A tyrosine on a β-strand, with a glutamate and a phenylalanine close by in the same stretch of chain, marks the site considered here on a BF3164 family lipoprotein from Bacteroides fragilis. The binder is a nanobody of 116 residues. All structures and effects on binding below come from computer prediction, not from experiment.

Target sequence: MNRVYAYSDSIFYGSGTFESGLIAKCNQKEILNQYLPFPHTEQAVNRDVNYLLFQGDLIMKPDKKRFAYLAYECDLLSIQKVVNDTCLESVVHLNTYTPVFENQSINEVSSVDVSADSPKGFLRGVATEKYIYALYSGQIGKNKPIANEVYVFDWEGRAVKKVILDRWGVCISVDSNDERLCLMTKETDGGEERYHYYCYQLN

Starting nanobody: EVQLQASGGGLVQAGGSLRLSCAASRSLSDFFEPGWYRQAPGKQRELVASIEVDDSKNYPDSVKGRFAISRDNAENTVYLQMNSLKPEDTAVYYCNTELFKTAEFWGQGTQVTVSS

Predicted starting complex, target first:
Amino acid sequence: MNRVYAYSDSIFYGSGTFESGLIAKCNQKEILNQYLPFPHTEQAVNRDVNYLLFQGDLIMKPDKKRFAYLAYECDLLSIQKVVNDTCLESVVHLNTYTPVFENQSINEVSSVDVSADSPKGFLRGVATEKYIYALYSGQIGKNKPIANEVYVFDWEGRAVKKVILDRWGVCISVDSNDERLCLMTKETDGGEERYHYYCYQLN
Amino acid sequence: EVQLQASGGGLVQAGGSLRLSCAASRSLSDFFEPGWYRQAPGKQRELVASIEVDDSKNYPDSVKGRFAISRDNAENTVYLQMNSLKPEDTAVYYCNTELFKTAEFWGQGTQVTVSS
Repeated sequence: MNRVYAYSDSIFYGSGTFESGLIAKCNQKEILNQYLPFPHTEQAVNRDVNYLLFQGDLIMKPDKKRFAYLAYECDLLSIQKVVNDTCLESVVHLNTYTPVFENQSINEVSSVDVSADSPKGFLRGVATEKYIYALYSGQIGKNKPIANEVYVFDWEGRAVKKVILDRWGVCISVDSNDERLCLMTKETDGGEERYHYYCYQLN
Repeated sequence: EVQLQASGGGLVQAGGSLRLSCAASRSLSDFFEPGWYRQAPGKQRELVASIEVDDSKNYPDSVKGRFAISRDNAENTVYLQMNSLKPEDTAVYYCNTELFKTAEFWGQGTQVTVSS
């Protein structure tokens, strides 16, 4: 489960385990609509397995008029705009592969084993008024997901910049003026995890 | 999905020029690094030119100074101007574009043949 965004006093947008979509519009009591259908998989899978395969980071543009969805286990990237007061309409939909996996669900316990050969997708997104910053891994193997490449788009999905960092990290932040990007790195030393931040000028 | 259509190949005498075009089915401004590759019979596919979002251009030494990549985002087209062609430039030329490092799209090739 990722973020839930208050669009108004009564309308929220979020990601989670939903019946037919990766994004839901809801009020305080119920789901009102669902958006961004699950990508097609060769083998039929239930809702919970679909979530495990296609879960991602939902980020909201500061003016609340657009959202981006960035999947963790594949390269699914979607940009949605708010139309007709509170509905979402797809502006961009990019997805070139789905995770290679084995469905390991037993009875009512949903489980999936994503192959080590399946490239890891996005780790984190950051939204500013001008841009979407997408930390993308693309790594395969058994190690923790890490990334050193940040792909920058405008809210129409146009490529703006590709930033290759001199360090590998797990998370990013960007200031509201698009001037500074900070990378959070994680080191594991004898089972102890340590986090460090490294900041870069974007201009 | 993205479709790329390469054209402009043909037969040319050594020392001649050709201009290849790669038309995309959606805006090239959505992609980070359009490029051209070539593959001669029995050889591996190799980079010939690429152009980054900031218009930085990359060429291997074998074509540097002779080939020029450019793009026209309004026409969704990437061009490869090939000058001073040599018989060793004979190959099938492919255009591609990249969204992320694991998401590449390839066009059908166009044959370039340089006769002596």

Residues are numbered sequentially along each chain, not by an antibody scheme. Every change is in the nanobody, and each mutant is made from the running best and compared with it.

Problem. What do F100L and A103S, both in CDR3, do to the starting design?

Solution. The mutant ranks better and becomes the running best. The start has no reliable placement on the target, whereas now Leu100 rests against the target's Leu94, Phe122, Tyr136 and Tyr151, and Ser103 against its Thr96. Leucine plausibly suits this hydrophobic, aromatic patch, but neither change can be credited alone.

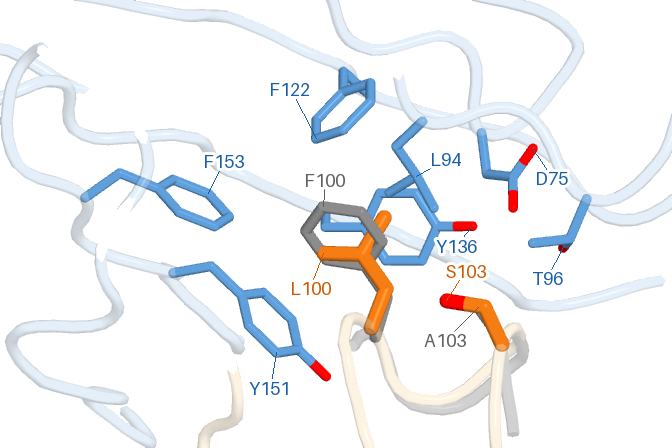
F100L and A103S near the target's Leu94, Thr96, Phe122, Tyr136 and Tyr151, with old side chains gray, new ones orange and target residues blue. The close-ups each come from a single predicted structure, whose polar contacts are dashed; the text goes by what most predictions agree on, which may be fewer bonds.

Problem. How does L100S fare at the same CDR3 position?

Solution. Computed binding goes down sharply. Leucine's packing against the target's Leu94, Phe122, Tyr136 and Tyr151 gives way to an uncertain pose. Serine is probably too small and polar for that patch.

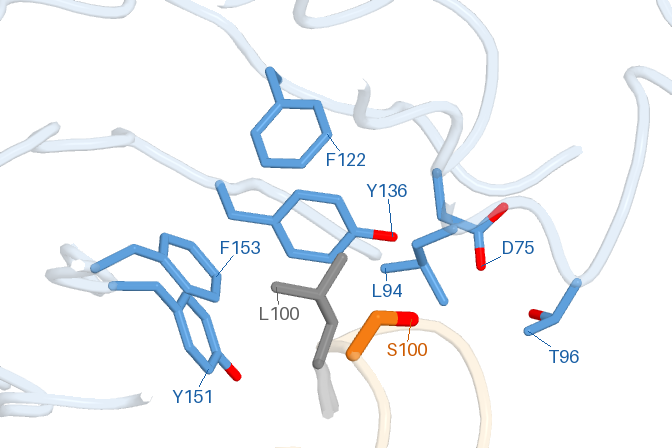
L100S laid onto the earlier design's pose, near the target's Leu94, Phe122, Tyr136 and Tyr151.

Problem. What follows from K101Q, next along CDR3?

Solution. This mutant ranks worse. Lys101 lies along the target's Tyr136 and Gly138, forms a salt bridge with Glu149, and hydrogen-bonds to the Ser137 backbone and, through its own backbone, to Tyr151. With glutamine the placement becomes unreliable, likely because a neutral amide cannot supply the salt bridge.

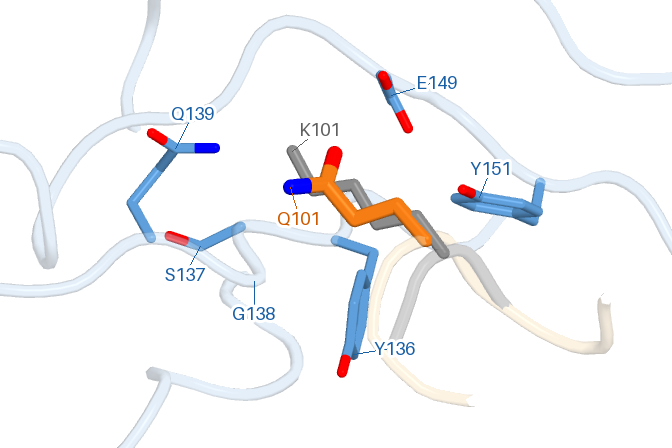
K101Q beside the target's Tyr136, Ser137, Glu149 and Tyr151.

Problem. How do the CDR3 changes L99S and S103T work together?

Solution. The pair comes out far behind in the prediction. Leu99 had covered the target's Leu94 and Ser103 its Thr96, but the mutant finds no dependable pose. Lost hydrophobic surface at 99 is a plausible cause, though the threonine may share the blame.

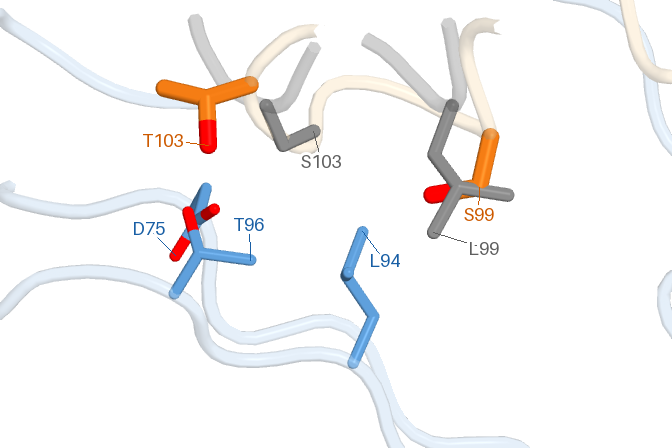
L99S and S103T laid onto the earlier design's pose, near the target's Asp75, Leu94 and Thr96.

Problem. What is the effect of L99W in CDR3?

Solution. The mutant is predicted to bind more tightly, and the change is kept. Where leucine reached only the target's Leu94, tryptophan also spans Asp75, Leu77, Thr96 and Phe153. In the nanobody, Arg26 takes up contact with that Leu94 as Leu100 leaves it, and Glu98 loses a hydrogen bond to the target's Tyr151. The broad indole ring seems to repay those losses.

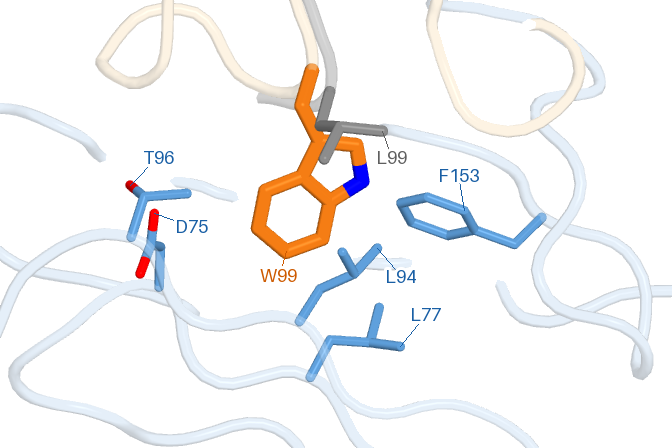
L99W among the target's Asp75, Leu77, Leu94, Thr96 and Phe153.

Problem. Where does K101R in CDR3 place the design?

Solution. It ranks about level, so lysine stays. Arginine preserves the salt bridge to the target's Glu149 and the hydrogen bonds to Ser137 and Tyr151. It gives up lysine's packing on Tyr136 and a hydrogen bond to Gln139, while Trp99 slips off the target's Thr96. Alongside the glutamine result, this suggests that positive charge matters most here.

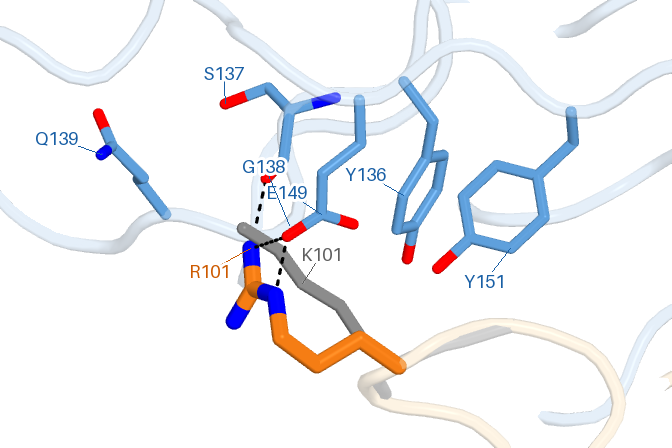
K101R beside the target's Tyr136, Ser137, Gln139, Glu149 and Tyr151.

Problem. What does P34L in CDR1 do?

Solution. Computed binding goes up markedly, giving a new running best. Neither side chain makes steady contact with the target, and the nanobody's Arg26 stops packing against the target's Leu94, so contacts do not explain the gain. Removing proline's backbone constraint may let CDR1 settle differently.

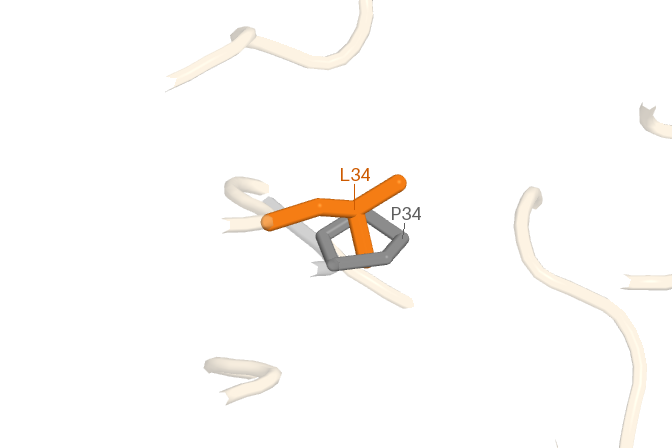
P34L, with no target residue close enough to be drawn.

Problem. What happens with F31L and F32H, neighbors in CDR1?

Solution. The mutant scores far below the running best. Position 31 only grazes the target's Ala159 either way. Phe32, however, lies across the target's Tyr151, Val152, Phe153, Ala159, Lys161 and Lys162, and the smaller, more polar histidine misses Val152 and Lys162. The nanobody's Glu98 regains its bond to Tyr151 but sits near the target's like-charged Glu149. Position 32 is the likelier culprit, although this mutant cannot separate the changes.

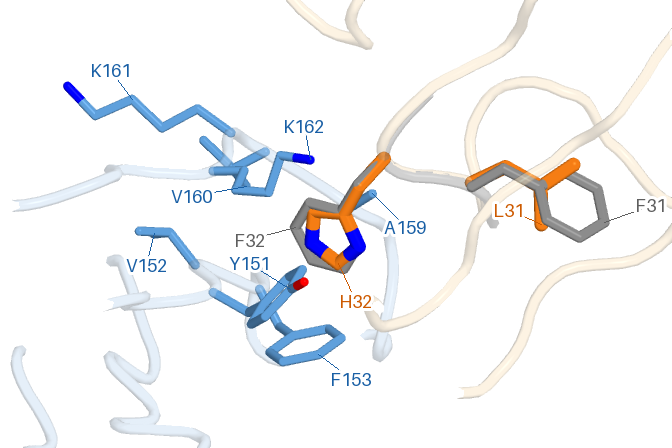
F31L and F32H near the target's Tyr151, Phe153, Ala159, Lys161 and Lys162.

Problem. How does S103N in CDR3 compare?

Solution. It is predicted to bind more weakly. Serine and asparagine both hydrogen-bond to the target's Asp75 and Thr96, but Trp99 now loses the target's Leu77. The larger amide may nudge the loop enough to disturb the tryptophan.

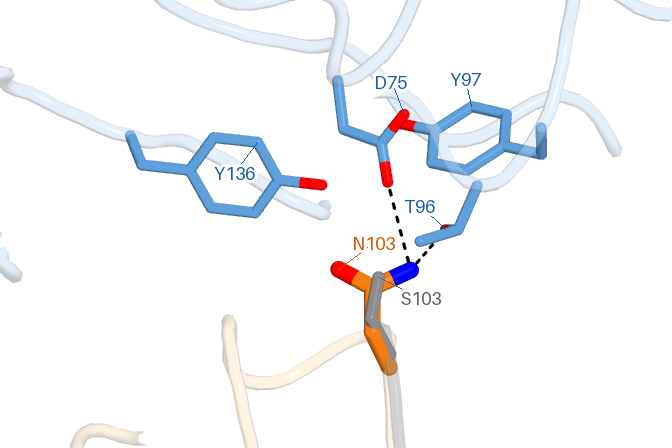
S103N beside the target's Asp75, Thr96, Tyr97 and Tyr136.

Problem. What comes of combining F32I in CDR1 with K101Q in CDR3?

Solution. The combination ranks far worse. It removes both the Phe32 ring from the target's strands and the Lys101 charge from beside the target's Glu149, and no trustworthy pose remains. K101Q already hurt on its own, so isoleucine's share is unclear.

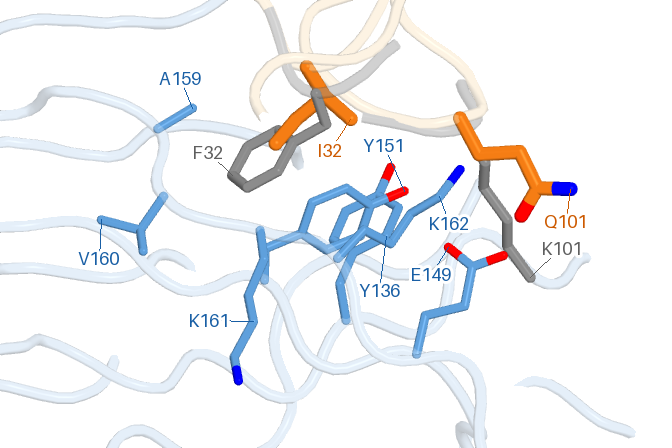
F32I and K101Q near the target's Tyr136, Glu149, Tyr151, Lys161 and Lys162.

Problem. What does D30Y in CDR1 bring?

Solution. It comes out ahead in the prediction and is carried forward. Aspartate merely brushed the target's Ala159, whereas tyrosine lies against the loop at Gly157 and Arg158. The nanobody's Ser29 also meets Arg158, although its Glu33 loses a salt bridge to the target's Lys162. A flat ring probably fits well against glycine's exposed backbone and arginine's long side chain.

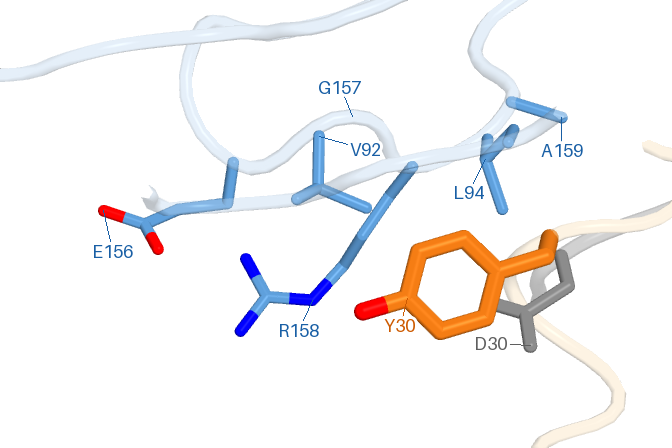
D30Y beside the target's Glu156, Gly157, Arg158 and Ala159.

Problem. How does F32V in CDR1 turn out?

Solution. Computed binding goes down steeply. Of phenylalanine's partners on the target, valine keeps only Tyr151 and Lys162, and a new contact between Leu100 and the target's Asp75 does not compensate. Hydrophobicity alone appears insufficient without the ring's reach.

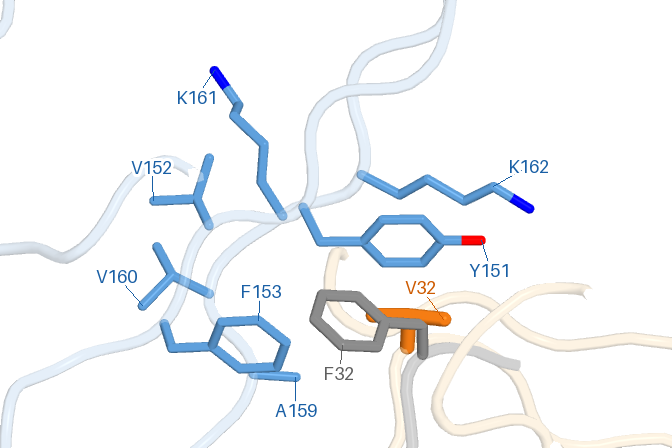
F32V near the target's Tyr151, Phe153, Ala159 and Lys162.

Problem. What about R26K with F32E, both in CDR1?

Solution. This mutant ranks far worse. Position 26 stays at the fringe, near the target's Leu94. Glu32 hardly reaches the surface phenylalanine covered and forms no salt bridge with the target's Lys161 or Lys162. The nanobody's Tyr30, Val53 and Trp99 also lose contact with Arg158, Lys161 and Thr96, respectively. Losing the ring is the probable cause, though R26K is not tested alone.

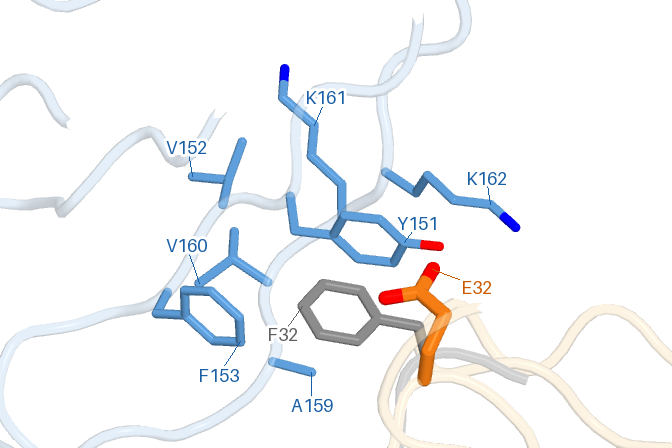
F32E near the target's Tyr151, Ala159, Lys161 and Lys162.

Problem. What does L100W in CDR3 do?

Solution. It scores well below the running best. Trp100 keeps leucine's contacts with the target's Phe122, Tyr136 and Tyr151 and adds Asp75, Leu77, Leu94 and Phe153. Yet Trp99 loses Asp75, Leu77 and Phe153, so the neighboring rings seem to compete for the same surface.

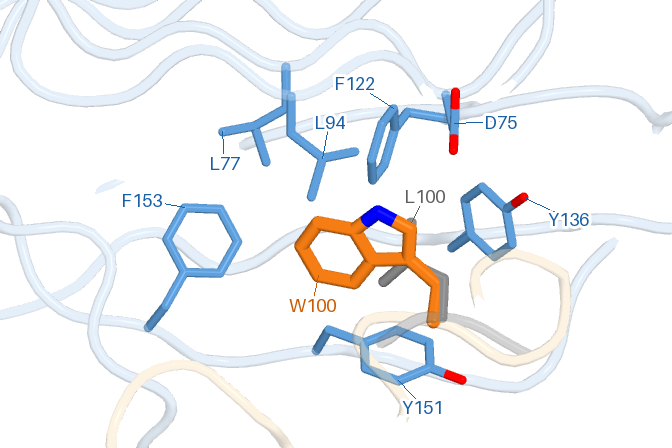
L100W among the target's Asp75, Leu77, Phe122, Tyr136, Tyr151 and Phe153.

Problem. How does Y30Q in CDR1 fare?

Solution. The mutant comes out behind in the prediction. Tyrosine's packing on the target's Gly157 and Arg158 gives way to glancing contact with Leu94, Gly157 and Ala159, and the nanobody's Val53 leaves the target's Lys161. Like aspartate, glutamine presumably lacks the flat surface this loop favors.

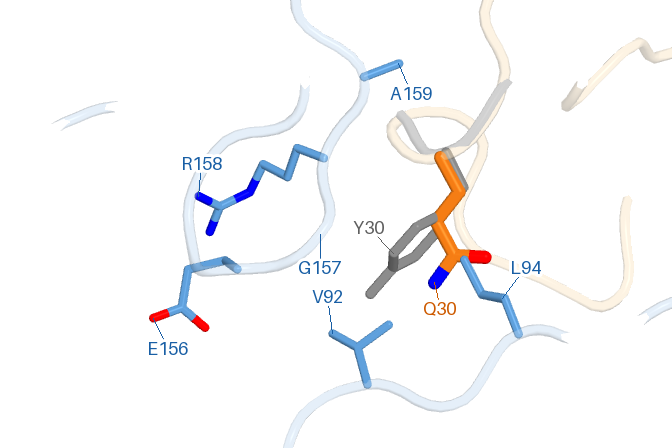
Y30Q near the target's Leu94, Gly157, Arg158 and Ala159.

Problem. What is the result of F32N in CDR1?

Solution. It ranks worse. Asparagine retains only the target's Tyr151 from phenylalanine's broad footprint, again pointing to the value of the ring. The contacts do not explain why it costs less than valine.

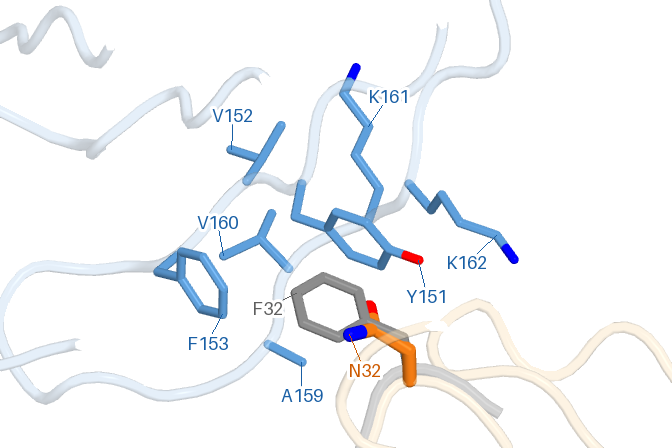
F32N near the target's Tyr151, Phe153, Lys161 and Lys162.

The best design overall carries D30Y, P34L, L99W, F100L and A103S. It ranks far better than the start, and its interface is predicted with confidence.

Final nanobody: EVQLQASGGGLVQAGGSLRLSCAASRSLSYFFELGWYRQAPGKQRELVASIEVDDSKNYPDSVKGRFAISRDNAENTVYLQMNSLKPEDTAVYYCNTEWLKTSEFWGQGTQVTVSS

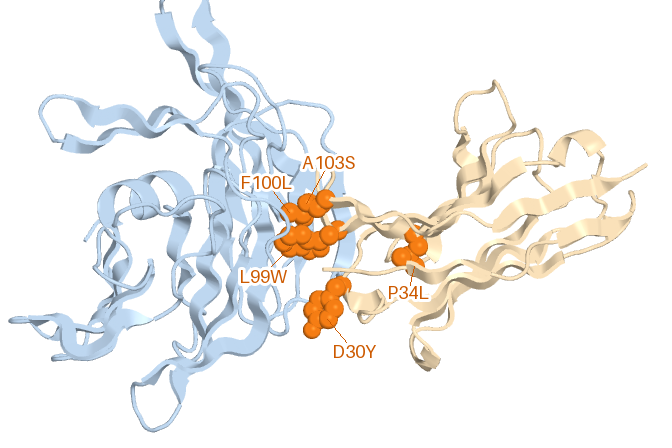
The whole final complex, with the target pale blue, the nanobody pale orange and the side chains that differ from the start as orange spheres.

Against this target, the predictions favor an interface carried by CDR1 and CDR3, with CDR2's Val53 resting on the target's Ala159 to Lys161. CDR1 does best with phenylalanine at 32, spanning the strands around the target's Tyr151 and Lys161, tyrosine at 30 against its Gly157 and Arg158, and leucine rather than proline at 34. CDR3 does best with tryptophan at 99 over the target's Leu77, Leu94 and Phe153, a medium-sized hydrophobic leucine at 100 among its aromatic rings, a positive charge at 101 facing Glu149, and a small hydrogen-bonding serine at 103 by Asp75 and Thr96. The predictions disfavor smaller or polar replacements at 32, aspartate or glutamine at 30, serine or a second tryptophan at 100, neutral glutamine at 101, and the bulkier asparagine at 103.